# Substitutions in a nanobody against proteinase inhibitor I78

The nanobody covers a surface of *Nocardiopsis* proteinase inhibitor I78 made mostly of loops, where small and nonpolar residues lie beside glutamates. All structures and effects described here are computed predictions and may not reflect real binding.

Target sequence: MKRVTVAAFVLASATSLGVGIPAAANAAVTDQGAPAQKSASFCKGKQEWPELAGAPAKMAKEIIERENPYVTAKILPEGSPVTLDFRCDRVWLFHEVDSPQLLLVNVPRVG

Starting binder: EVQLVESGGGVVQPGGSLRLSCVASRITVSKVDIAWYRQTPGNQRDWLATILKSGSTGYADSVKGRFTVSRDNAKNTVYLQMNSLRPEDTALYYCRDLNTKYWGQGTLVTVSS

The predicted pose of the binder on its target:
């Protein structure tokens, strides 16, 4: 009993570090790490082009991609369905339907 | 129905200045985004400048530094101040409400010696 008490003290030291292991290991939520869209700098470079509202979409695409090399501007008719996610590498350019110049109806921004 | 009336066009010598007016009658200019365009015969309208309801402005490279868009809310009017005019600025000038996509009537600017 006395010698076991000394050995139990060492084992109790490990045991009194406790049941540090949660019995319910993180349920199989494999994706609770940092989201792919998050970073310390979040999105790099210029993120809004209010100066391009009403401009032709092709002109806006050239300017946007030159001013921020991390993005691709994508030209779509206004009212086109788009995903609801946020991306740092994307700028939607919505243009008027039936506009041969493809005049923008939005302020271009990263998202 | 949106009603926008452009005025202030005329004949001016190269290097001269004009101020165009865009007077609104059924909308409040501080609540809409308005842009200026110009058109020469046989061509599409070219974008020149935008003023957002927020007051933020943007310019095409071809006019940046020479043209200034502004707004006077008390007069319900948007202006285009055009300085250092060149013969290639000769065109029919339009203002437009970007929210309703209506075109104004246009005002003719002629720059010639």
């Amino acid at each position: 009993m006395k010698r076991v008490t000394v050995a139990a003290f060492v084992l109790a030291s490990a045991t009194s570090l406790g049941v540090g292991i949660p019995a319910a290991a993180n349920a199989a939520v494999t994706d609770q790490g940092a989201p792919a869209q998050k970073s310390a700098s979040f999105c790099k470079g210029k993120q809004e082009w209010p100066e391009l509202a009403g401009a032709p979409a092709k002109m806006a695409k050239e300017i946007i991609e030159r001013e921020n090399p991390y993005v691709t501007a994508k030209i779509l008719p206004e009212g086109s369905p788009v995903t609801l996610d946020f991306r740092c590498d994307r700028v939607w350019l919505f243009h008027e339907v039936d506009s041969p110049q493809l005049l923008l109806v939005n302020v271009p921004r990263v998202g | 129905e949106v009603q926008l009336v452009e005025s202030g066009g005329g004949v001016v010598q190269p290097g001269g200045s004009l101020r165009l007016s865009c007077v609104a009658s059924r909308i409040t200019v501080s609540k809409v985004d308005i842009a200026w365009y110009r058109q020469t015969p046989g061509n599409q309208r070219d974008w020149l400048a935008t003023i957002l309801k927020s007051g933020s402005t943007g310019y095409a490279d071809s006019v940046k530094g020479r043209f200034t868009v502004s707004r006077d809310n008390a007069k319900n009017t948007v202006y285009l101040q055009m300085n250092s005019l060149r013969p290639e600025d000769t065109a029919l000038y339009y203002c437009r409400d970007l929210n309703t996509k209506y075109w104004g009537q246009g005002t003719l600017v002629t720059v010639s010696s």

Numbering is sequential along each chain, with no antibody scheme. Initially, the binder's framework residues Tyr37 and Trp47 lie against the target loop around Gly54, while Gln44 and Arg45 meet target Gln101. Each design is compared with the parent, the best design so far.

## 1. Thr50→Val + Ser56→His

In the binder's CDR2, Thr50 rests on target Ala53 and hydrogen-bonds to its backbone, while Ser56 has no steady contact. The predicted verdict on this pair is beneficial, and it becomes the parent. Val50 packs against target Glu51, and His56 grazes target Pro50. Binder Trp47 gains a hydrogen bond to the Ala53 backbone, perhaps compensating for threonine's, although binder Trp103 loses touch with target Leu103. Neither substitution can be credited alone.

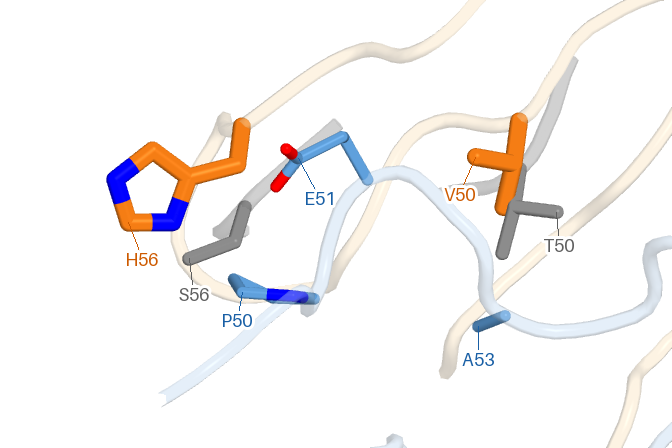
Thr50→Val + Ser56→His beside target Pro50, Glu51 and Ala53, with old side chains gray, new ones orange and target residues blue. These views use one predicted model apiece and draw its polar contacts as dashes; only those that persist from model to model count as bonds in the text.

## 2. Arg96→Leu + Leu98→Tyr

In CDR3, Arg96 forms a salt bridge with target Glu96, and Leu98 lies on target Ala53 and Gly54. Introducing both substitutions brings a steep decline in predicted binding. No reliable pose emerges; the lost charge pair, the bulkier ring or both may be responsible.

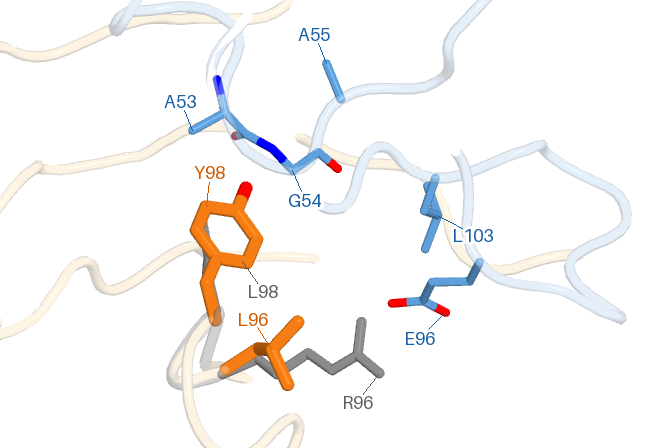
Arg96→Leu + Leu98→Tyr overlaid on the parent's pose, near target Ala53, Gly54 and Glu96.

## 3. Leu52→Ile + Gly58→Pro

In CDR2, Leu52 packs against target Pro50, and Gly58 brushes target Glu51. For modelled binding, the pair is very harmful. The binder's placement becomes uncertain. Proline may strain a backbone suited to glycine, though isoleucine could contribute.

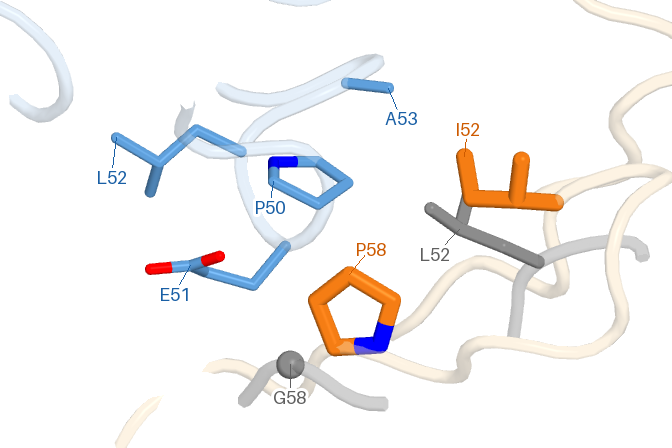
Leu52→Ile + Gly58→Pro near target Pro50, Glu51 and Ala53.

## 4. Leu98→Phe

Leu98 covers target Ala53 and Gly54. If this substitution is made alone, expected binding drops sharply. No convincing complex forms, suggesting that an aromatic ring suits this patch, so close to the target backbone, less well than leucine.

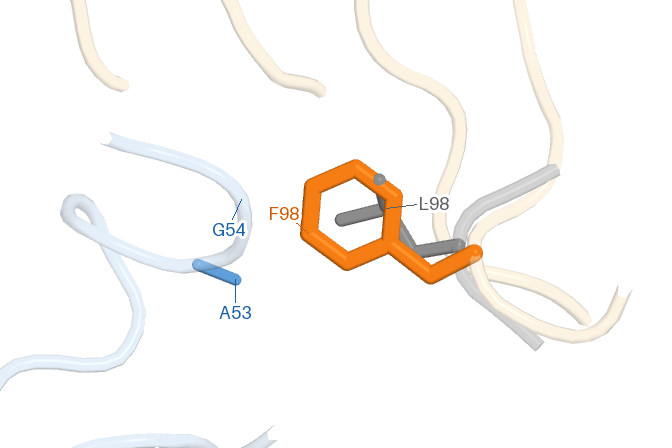
Leu98→Phe overlaid on the parent's pose, beside target Ala53 and Gly54.

## 5. Leu52→Phe + Arg96→Met

Leu52 contacts target Pro50, and Arg96 pairs with target Glu96. The computed verdict is strongly detrimental, with no dependable pose. Methionine offers length without the charge a salt bridge needs, but its effect cannot be separated from phenylalanine's.

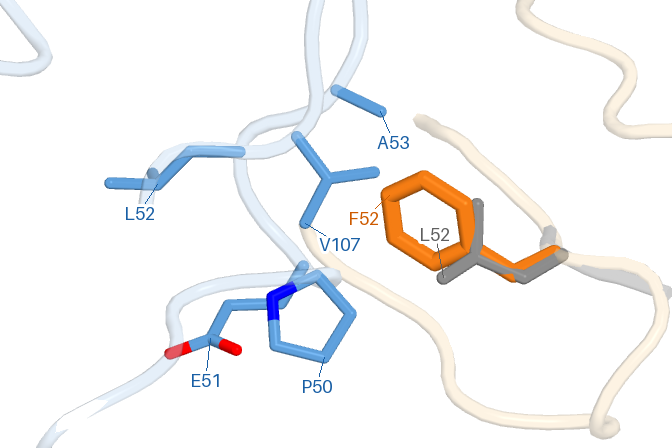
Leu52→Phe overlaid on the parent's pose, near target Pro50, Glu51 and Val107.

## 6. Val50→Asp

Val50 sits against target Glu51. Introducing aspartate produces a large fall in predicted binding. The pose is unresolved, plausibly because a carboxylate is repelled by Glu51 and costly to bury.

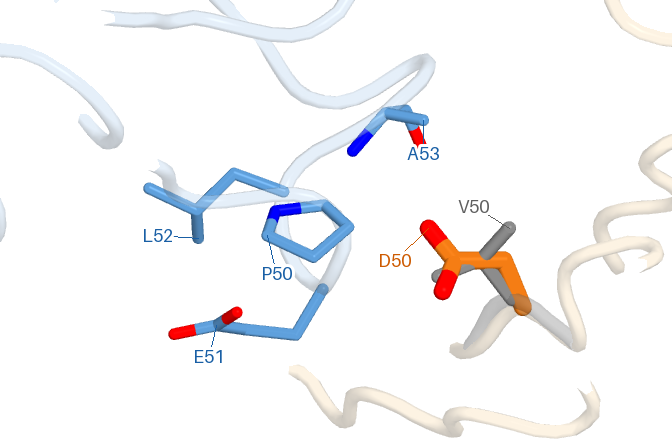
Val50→Asp overlaid on the parent's pose, near target Pro50, Glu51 and Ala53.

## 7. Val50→Thr + His56→Asp

Val50 packs on target Glu51, while His56 lightly touches target Pro50. For expected binding, this combination is very damaging. Thr50 recovers its packing and hydrogen bond with target Ala53, and binder Trp103 regains target Leu103, but Asp56 finds no steady partner. These contacts do not explain so large a loss; added negative charge near an acidic surface may contribute.

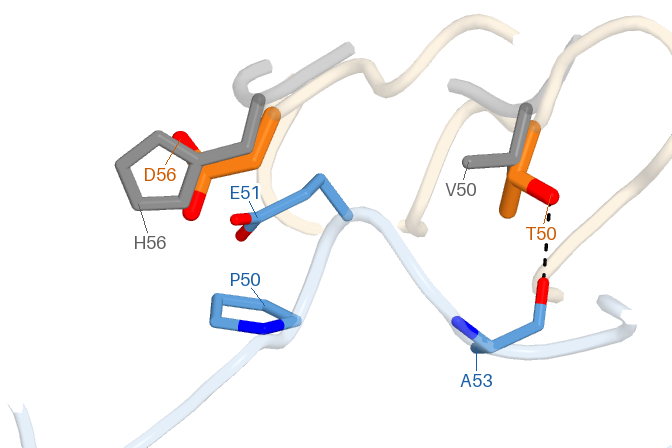
Val50→Thr + His56→Asp beside target Pro50, Glu51 and Ala53.

## 8. Arg96→Met + Lys101→Leu

Arg96 bridges to target Glu96, while Lys101, also in CDR3, bridges to target Glu78 and packs against Glu96. If both are replaced, modelled binding falls steeply. No trustworthy pose remains, probably because both glutamates lose their positive partners.

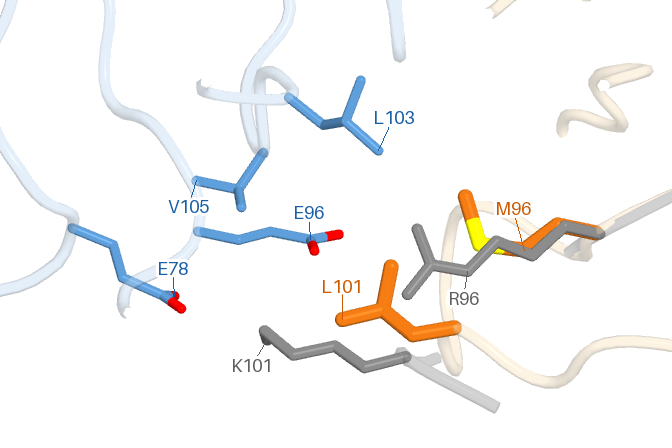
Arg96→Met + Lys101→Leu overlaid on the parent's pose, near target Glu78, Glu96 and Val105.

## 9. Val50→Thr + Asn99→Thr

Val50 touches target Glu51, whereas Asn99 in CDR3 has no persistent contact. The predicted verdict is severely detrimental, and the binder cannot be placed reliably. Threonine at 50 is shared with design 7, hinting that valine is preferred, but neither design isolates it.

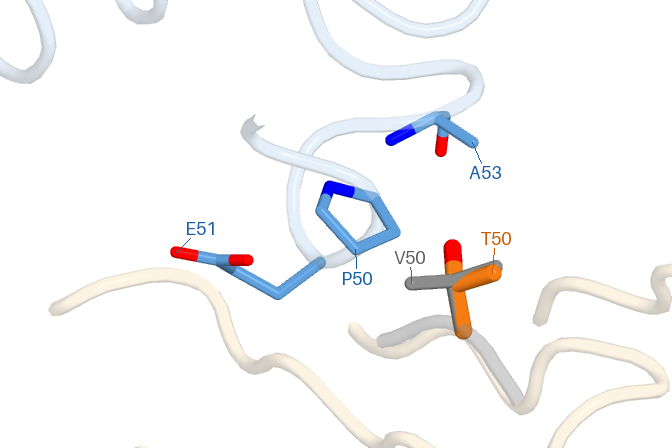
Val50→Thr overlaid on the parent's pose, near target Pro50, Glu51 and Ala53.

## 10. Arg96→Tyr

Arg96 is the salt-bridge partner of target Glu96. Introducing tyrosine alone gives a large decline in computed binding, without a credible pose. Together with the leucine and methionine designs, this suggests that the position needs a positive charge.

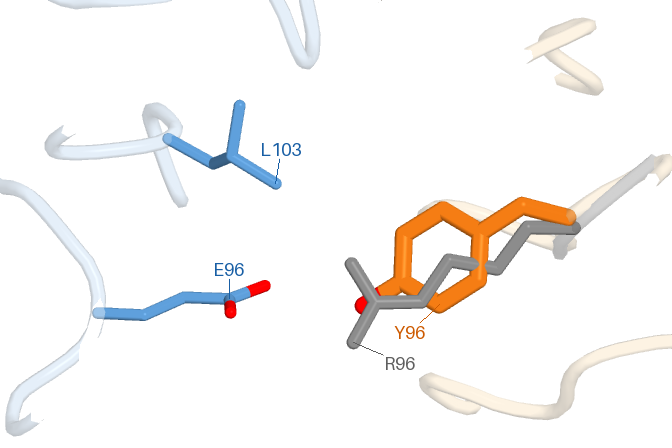
Arg96→Tyr overlaid on the parent's pose, beside target Glu96 and Leu103.

## 11. Lys101→Arg

Lys101 pairs with target Glu78 and lies against target Glu96. For predicted binding, arginine is beneficial, and this design becomes the parent. Both contacts persist, so they alone do not explain the gain. The broad guanidinium group may engage the carboxylate more favorably than lysine's amine.

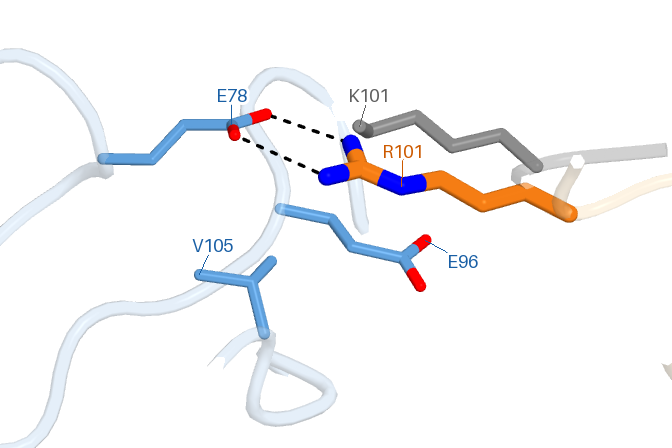
Lys101→Arg beside target Glu78, Glu96 and Val105.

## 12. Val50→Glu

Val50 still rests on target Glu51. If glutamate takes its place, expected binding goes down markedly, and the pose is uncertain. As with aspartate, repulsion is a likely cause, and the longer side chain offers no apparent escape.

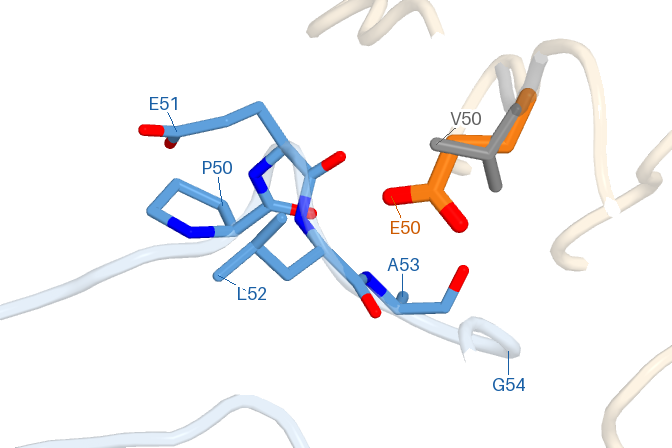
Val50→Glu overlaid on the parent's pose, near target Glu51, Ala53 and Gly54.

## 13. Thr57→Ser + Arg96→Tyr

Thr57 in CDR2 skims target Glu51, and Arg96 bridges to target Glu96. The modelled verdict is strongly detrimental, with no settled pose. Tyrosine alone sufficed for such a loss in design 10, so little can be learned about serine.

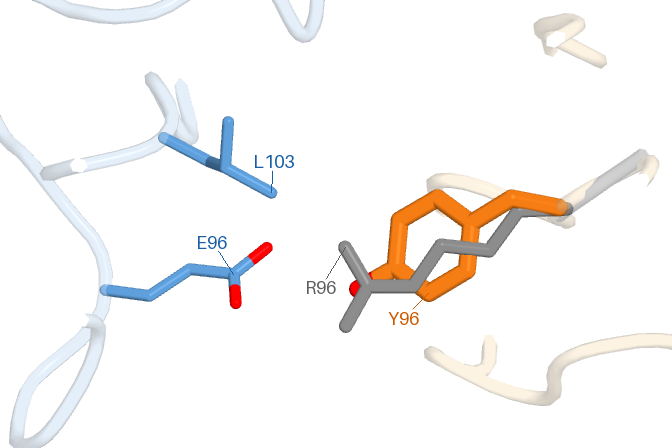
Arg96→Tyr overlaid on the parent's pose, near target Glu96 and Leu103.

## 14. Gly58→Arg + Leu98→Phe

Gly58 just reaches target Glu51, and Leu98 covers target Ala53 and Gly54. Introducing this pair causes a large decline in predicted binding, despite new contacts. Arg58 forms salt bridges with target Glu51 and Glu67 and packs on Ile63, but approaches the like-charged target Lys46. Phe98 touches target Ala53, Val105 and Asn106. Binder Leu52 gains target Glu51, while both position 98 and binder Trp47 lose target Gly54. Repulsion and poorer seating on this loop may outweigh the additions.

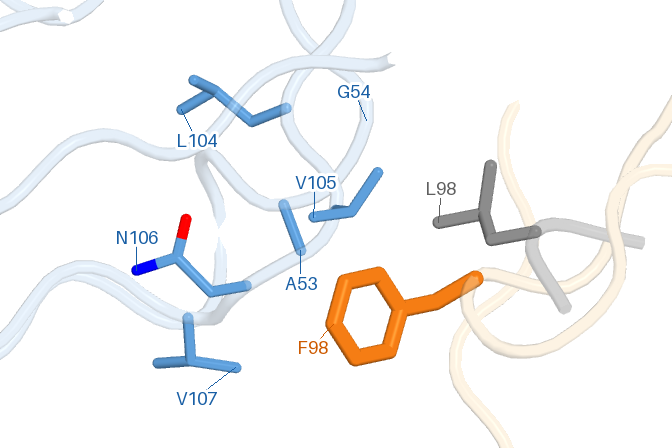
Leu98→Phe among target Ala53, Gly54, Val105 and Asn106.

## 15. Leu52→Val + Gly58→Leu

Leu52 lies on target Pro50, and Gly58 has slight contact with target Glu51. For computed binding, the pair is very harmful, leaving no reliable pose. All three replacements of Gly58 accompany large losses, suggesting a need for its small size or flexibility, although none is tested alone.

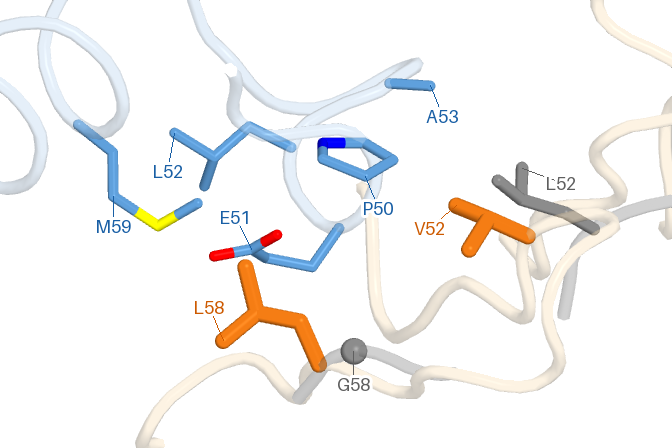
Leu52→Val + Gly58→Leu near target Pro50, Glu51 and Met59.

## 16. Ile34→Val + Leu52→Thr

Ile34 in CDR1 makes no steady target contact, while Leu52 packs on target Pro50. If both substitutions are made, predicted binding goes up, and both are kept. Thr52 maintains the Pro50 contact, and Val34 remains without a partner. A smaller, more polar side chain may suit position 52, or valine may adjust the binder's internal packing; the contacts do not settle which.

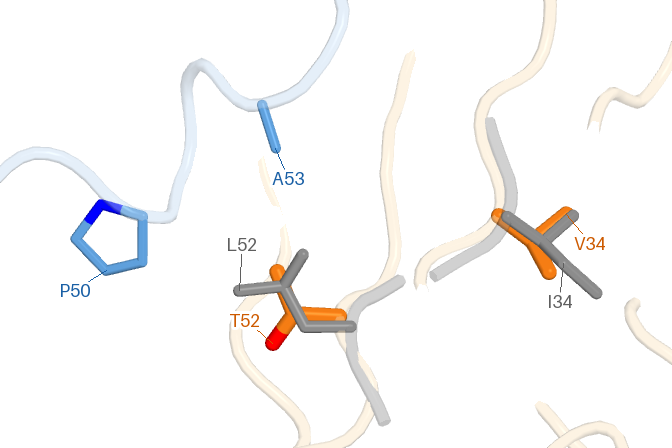
Ile34→Val + Leu52→Thr with target Pro50 and Ala53.

## What the target favors

Design 16 is the best overall, with a confidently modelled interface and much better predicted binding than the start. It carries Ile34→Val, Thr50→Val, Leu52→Thr, Ser56→His and Lys101→Arg.

Final binder: EVQLVESGGGVVQPGGSLRLSCVASRITVSKVDVAWYRQTPGNQRDWLAVITKSGHTGYADSVKGRFTVSRDNAKNTVYLQMNSLRPEDTALYYCRDLNTRYWGQGTLVTVSS

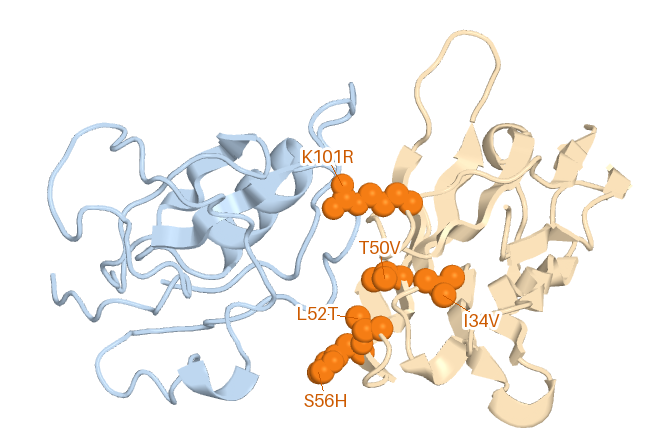
The final complex, with the target pale blue, the binder pale orange and side chains that differ from the start as orange spheres.

The predictions favor positive charge in CDR3: binder Arg96 facing target Glu96, and arginine over lysine at binder position 101, facing target Glu78. Along the target loop from Pro50 to Gly54, they favor uncharged side chains of modest size, namely binder Val50, Thr52 and Leu98, with His56 against Pro50. The support for Thr52 and His56 comes only from paired substitutions.

The framework contacts, never varied, carry the rest. Binder Tyr37 and Trp47 hydrogen-bond to the same loop's backbone, Gln44 and Arg45 meet target Gln101, and Tyr37 and Trp103 pack on target Leu103.

The predictions disfavor acids at binder position 50, uncharged residues at 96 and aromatic rings at 98. Less certainly, they also weigh against aspartate at 56 and against replacing Gly58.